A tryptophan sits in a loop of this ArsR family transcriptional regulator from Thermoprotei, offering a broad aromatic face to a binder. Nearby are strands with hydrophobic side chains, a run of glycines and several charged residues. Our starting design is a helical minibinder of 90 residues. The structures and binding outcomes here are all predictions, with no measured affinities behind them.

Target: MTSNIKKDFIERVLSSPGRYRVLKYLLINGGGNINKISRELDLSYSLVKKYLEEMISVGIVEEIRLGRTRYFTPVWTDPRLRILKELIDSEREE

Starting binder: MDEELFDEMFLELDKMYKEIRAKLAKDENASDEVIELWEEAQELMSRFISSKNIEEAEKPFEKFFKIYEEIVELVEEEEEEKKKKKKKKK

Predicted structure:
């Protein structure tokens, strides 16, 4: 049961505008911190933090500390993220 | 695109990326310059993933490698300056 949650998370993200926007931001920019993501997407700090923690728990996002700021990056070895990035890129090149 | 060559290039980038992460995780006082370079490295990783062919992939790959070298050098210089200041306080 719980192992299948990772397999279904991309579908859940694609059906959730807020989660999709956060993940898309990370894929386009290569990463971000909560304050920058919150400001640029006009989402509350707590909501962005919640979404990032969910993505960490399913293994598609990693966290690193940079000075006093926590920074979050896509797990690029996940082939689903590379495929999603390609789809996003194809829309933006127009 | 030559997927084997692309995958080999990606594995090298991922290795450098993990080395940068490890160095920065130890550096509680990373300078603004190091942080800006790391952010540029993240953008280059994203550009590499977006490459349609090996020709497009080579440029972000080479720039990432140069940024990796700069980050390593800057972190080491910051540590050497701290050691010199400790010795002068004798």
């Amino acid at each position: 049961m719980t192992s299948n949650i990772k397999k279904d998370f991309i579908e859940r993200v694609l059906s959730s505008p807020g989660r999709y926007r956060v993940l898309k931001y990370l894929l386009i920019n290569g990463g971000g911190n909560i304050n920058k993501i919150s400001r640029e997407l006009d989402l509350s700090y707590s909501l962005v933090k919640k979404y990032l923690e969910e993505m960490i728990s399913v293994g598609i996002v990693e966290e690193i500390r940079l000075g006093r700021t926590r920074y979050f990056t896509p797990v690029w070895t996940d082939p689903r993220l590379r495929i999603l990035k390609e789809l996003i890129d194809s829309e933006r090149e127009e | 695109m030559d997927e084997e060559l692309f995958d080999e290039m990606f594995l090298e980038l991922d290795k450098m990326y993990k080395e940068i992460r490890a160095k920065l995780a130890k550096d509680e006082n990373a300078s603004d310059e190091v942080i800006e370079l790391w952010e540029e490295a993240q953008e280059l990783m994203s550009r590499f993933i977006s490459s349609k062919n090996i020709e497009e992939a080579e440029k972000p790959f080479e720039k990432f490698f140069k940024i990796y070298e700069e980050i390593v050098e800057l972190v080491e210089e910051e540590e050497e300056e701290k050691k010199k200041k400790k010795k002068k306080k004798k």

Each mutant is built on the reference, the best design so far, and compared with it. Replacements are always in the binder.

## A25V

A25, in the binder's first helix, only grazes target I64. It seems that A25V is inconsequential for predicted binding. Valine does pack against I64, but binder I49 loses touch with target R82, perhaps offsetting the gain. The starting design remains the reference.

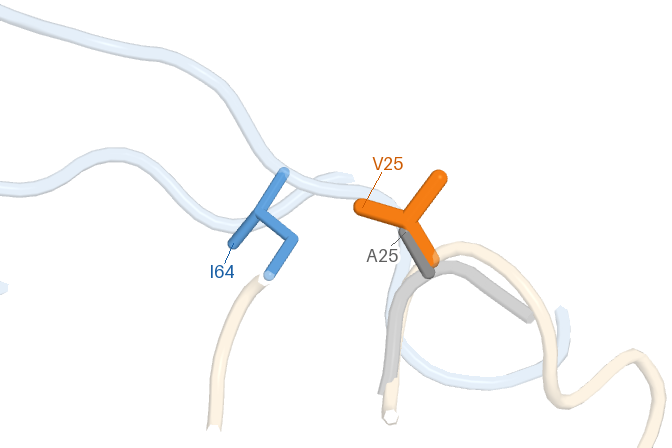
A25V beside target I64, with the old side chain gray, the new one orange and the target blue. The close-ups each come from a single predicted structure, whose polar contacts are dashed; the discussion ignores those that don't recur across predictions.

## I49L and S50T

In the second helix, I49 rests on target W76 and R82, while S50 hydrogen-bonds to target K85 and D89. The mutant behaves as a compromised binder in the model, so neither replacement stays. Threonine keeps the hydrogen bonds and adds packing on target K85 and E86, but leucine misses R82, and binder F10 comes away from W76 and T77. The new shapes may shift how the helices sit.

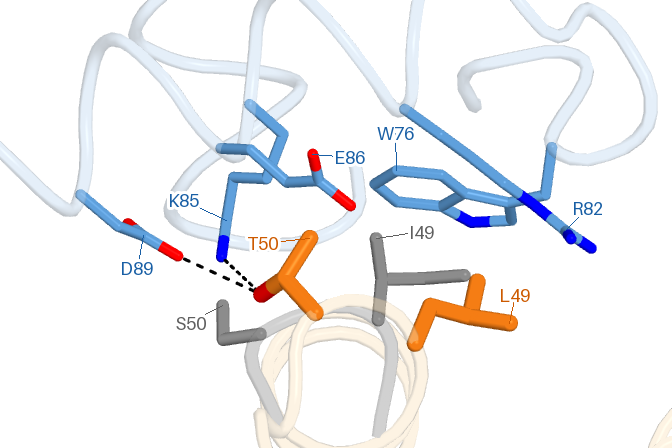
I49L and S50T with target W76, R82, K85, E86 and D89.

## R21M

R21, in the first helix, forms a salt bridge with target E62, hydrogen-bonds to the E63 backbone and lies against I64. The predicted effect of R21M is favorable, making this the new reference. Methionine keeps only the I64 packing, and binder I49 slips off target R82. A flexible, uncharged chain may suit this hydrophobic spot well enough to outweigh the lost polar bonds.

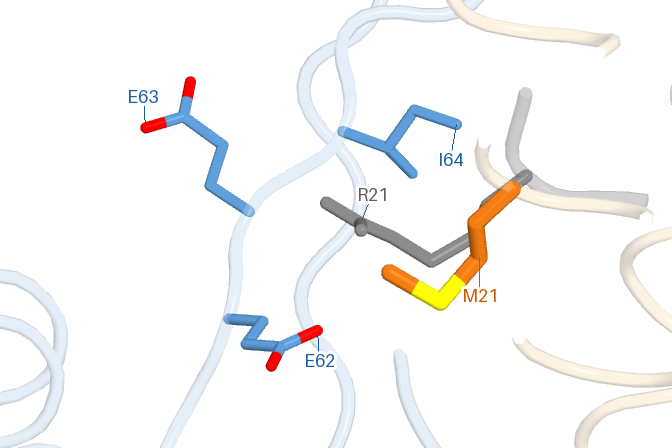
R21M with target E62, E63 and I64.

## E28H and I35W

Binder E28, in a loop, brushes target G67, and I35, in the second helix, leans on target L66. This pair is predicted to bind far more loosely and is dropped. The mutant has no reliable pose, so its contacts cannot be read. Tryptophan may be too bulky here, though histidine could share the blame.

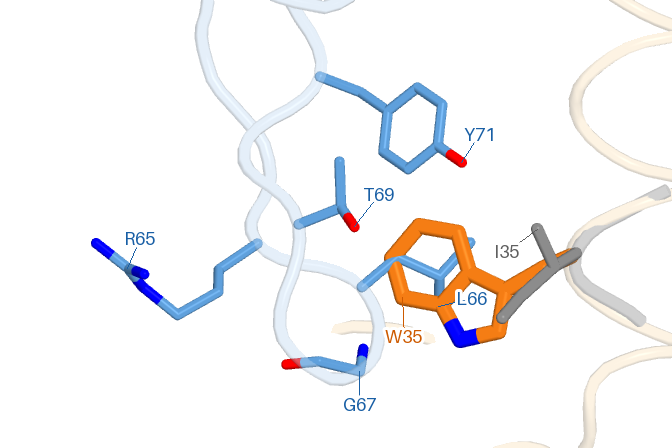
I35W, laid onto the earlier design's pose, with target R65, L66, G67, T69 and Y71.

## F10K

F10, in the first helix, covers target W76 and T77. F10K appears strongly unfavorable to predicted binding, and the reference stands. Lysine finds no lasting contact. Binder D14 picks up a salt bridge to target R82 and binder Y17 reaches W76, but these apparently cannot replace a nonpolar ring against the tryptophan.

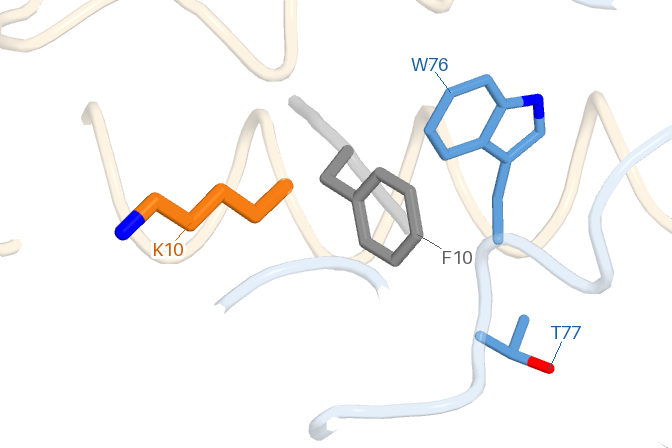
F10K with target W76 and T77.

## M21I and E28L

M21 packs against target I64, while E28 skims target G67. The model makes this mutant a weaker binder, and we set it aside. Isoleucine and leucine make much the same contacts as their predecessors, leaving the loss unexplained.

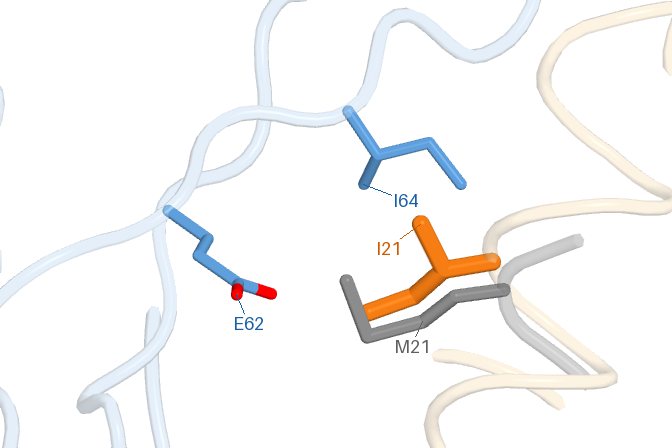
M21I with target E62 and I64.

## W38F

W38, in the second helix, nestles against target I64, L66 and Y71. For W38F, the computed effect is favorable, and it joins the reference. Phenylalanine touches the same residues, so its smaller, wholly nonpolar ring may simply fit the patch more comfortably.

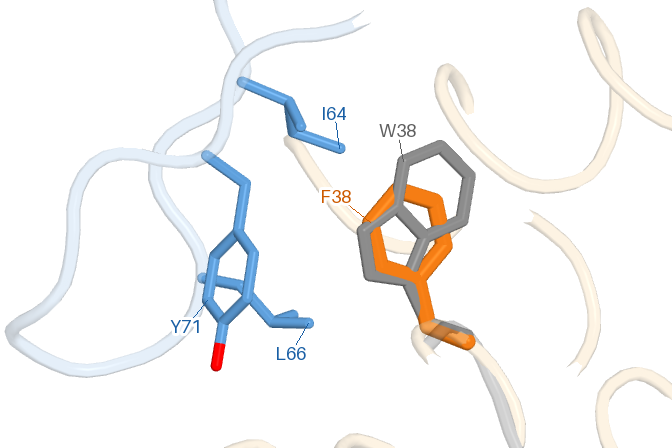
W38F with target I64, L66 and Y71.

## M45Y and E81A

M45, in the second helix, lies on target W76, while E81, in the third, has no stable contact with the target. This mutant is predicted to bind more tightly, and both replacements carry forward. Tyrosine stays on W76, alanine makes no lasting contact, and binder I49 regains target R82. Aromatic packing is a plausible cause, but alanine could also help by favoring the helix.

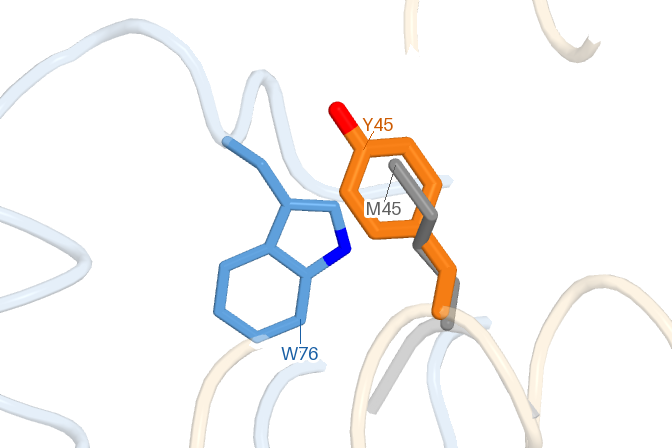
M45Y with target W76.

## D14F and M21I

In the first helix, D14 lightly touches target T77 and M21 rests on target I64. Together, the replacements look very unfavorable to predicted binding and are discarded. F14 packs on T77 and I21 on I64, but binder F10 loses T77 and F38 loses I64. Binder Q42 trades its hydrogen bond to the target F72 backbone for one to G30, and binder S46 gains bonding to target K85. The added ring may displace F10, although M21I is now common to two weaker mutants.

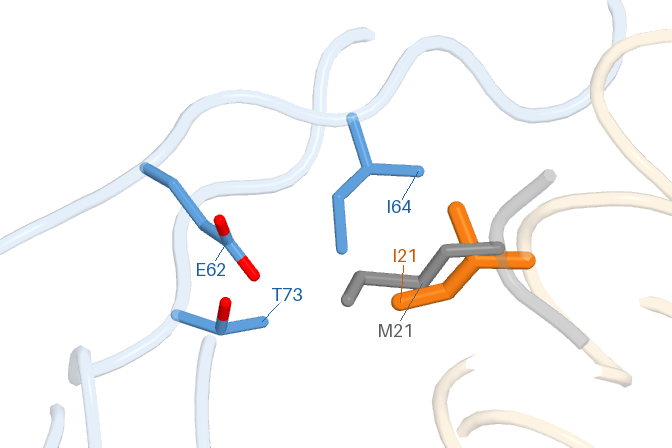
M21I with target E62, I64 and T73.

## E43R and Y45F

E43, in the second helix, just reaches target N29, and Y45 sits on target W76. In the model, this mutant is equivalent to the reference, which stays. Arginine is equally peripheral and phenylalanine still packs on W76, suggesting that the tyrosine hydroxyl is dispensable.

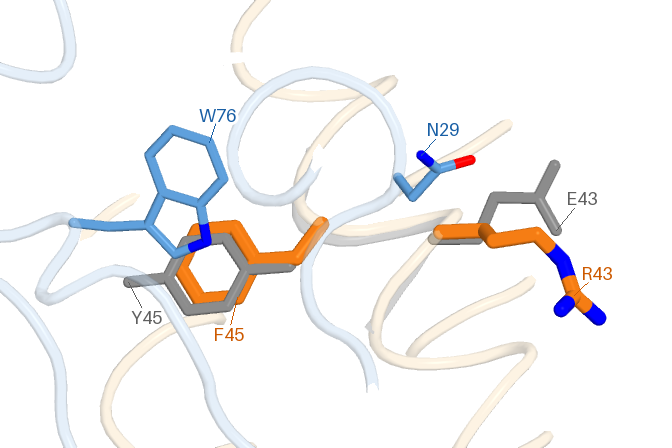
E43R and Y45F with target N29 and W76.

## K18Q

K18, in the first helix, makes only glancing contact with target E62. The predicted effect of K18Q is neutral, so lysine stays. Glutamine hardly engages E62 either, and there was probably little interaction to lose.

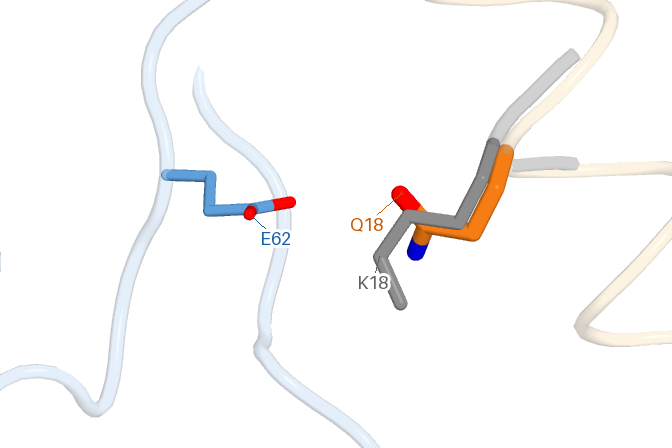
K18Q with target E62.

## Q42K

Q42, in the second helix, fits against target G30 and hydrogen-bonds to the target F72 backbone. Q42K is expected to bind much more loosely and is not kept. No dependable pose emerges. Glutamine's neutral amide can both donate and accept hydrogen bonds, whereas lysine would likely press a poorly satisfied charge against the backbone.

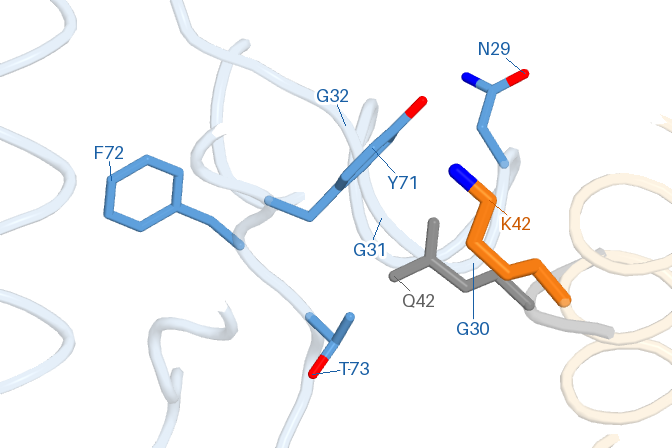
Q42K with target N29, G30, G31, G32, Y71, F72 and T73.

## I35T

I35 packs against target L66. It seems that I35T makes little difference to predicted binding, and the reference is unchanged. Threonine settles against target Y71 instead, so a compact side chain here apparently need not be strongly hydrophobic.

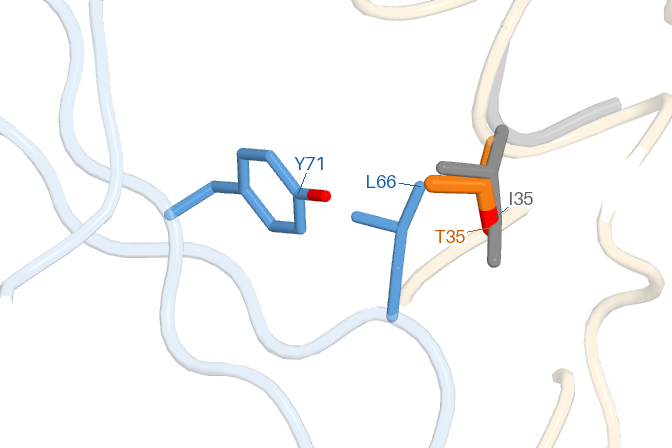
I35T with target L66 and Y71.

## L24A

L24, in the first helix, also leans on target L66. L24A behaves as a poorer binder in the model, so leucine stays. Alanine scarcely reaches target R65 and L66. Binder A25 now meets target I64, but binder F38 loses Y71 and Q42 loses its F72 hydrogen bond. Leucine's bulk probably helps seat its neighbors.

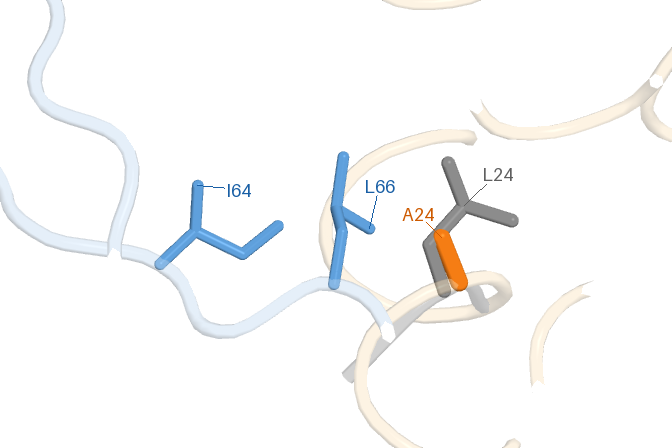
L24A with target I64 and L66.

## M21F

M21 lies against target I64. The computed effect of M21F is unfavorable, and methionine is retained. Phenylalanine touches both I64 and target T73, yet the extra contact does not pay off. A rigid ring may fit less easily than a flexible chain.

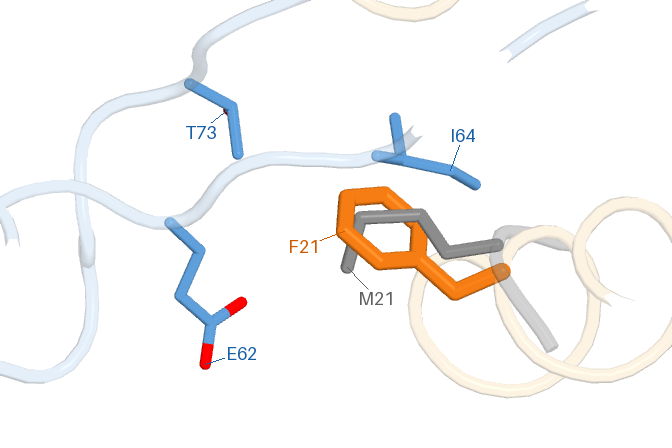
M21F with target E62, I64 and T73.

## K18R and E43W

K18 and E43 sit at the fringe, grazing target E62 and N29 respectively. This mutant is predicted to bind more tightly and becomes the reference. Arginine forms a salt bridge with E62, probably helped by its longer reach, and tryptophan packs on N29. Either could account for the gain.

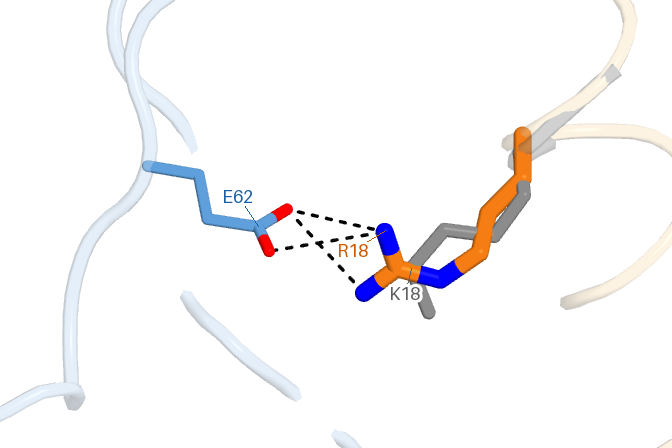
K18R with target E62.

## A30V and W43R

Binder A30, in a loop, has no consistent target contact, while W43 rests on target N29. Predicted binding is about the same with this pair, so it is not adopted. Valine brushes target G67 and arginine only skims N29. This hints that R18 mattered more than W43 in the previous mutant, unless valine is masking a loss.

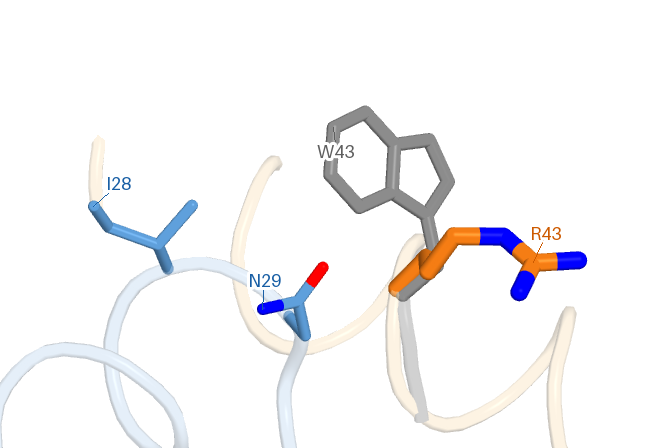
W43R with target I28 and N29.

## What this target wants

The best design carries K18R, R21M, W38F, E43W, M45Y and E81A. It has a confidently modelled interface and is predicted to bind far better than the starting design.

Final binder: MDEELFDEMFLELDKMYREIMAKLAKDENASDEVIELFEEAQWLYSRFISSKNIEEAEKPFEKFFKIYEEIVELVEEEEEAKKKKKKKKK

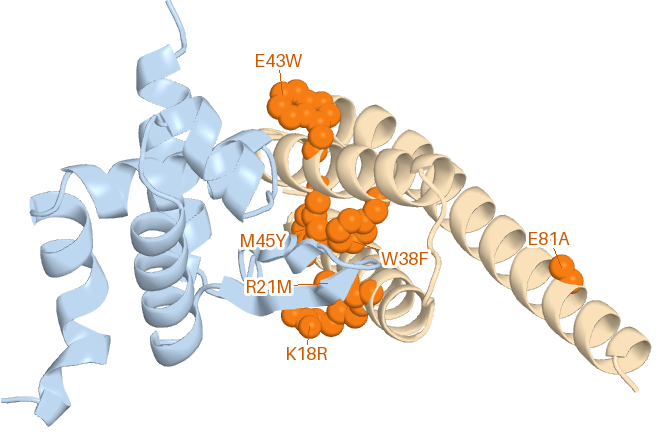
The final complex, with the target pale blue, the binder pale orange and side chains that differ from the start as orange spheres.

The predictions favor covering two hydrophobic patches. Around target W76, they favor binder F10, an aromatic ring at position 45 and I49. Across target I64, L66 and Y71, they favor a flexible methionine at binder position 21, a full-sized leucine at 24 and phenylalanine over tryptophan at 38.

Between the patches, binder Q42 supplies a neutral amide to the target backbone. The modelled interface also keeps hydrogen bonds from binder Y17 to target T73, E39 to Y71, S46 to the L27 and I28 backbone, and S50 to K85 and D89. At the edge, binder R18 pairs with target E62, while position 43 appears tolerant and 35 accepts threonine.

The predictions argue against lysine at binder positions 10 and 42, alanine at 24, and arginine or phenylalanine at 21. Isoleucine at 21, bulky rings at 14 or 35, replacements at 28 and the I49L and S50T pair also warrant caution, though each position's own share of the loss is unknown.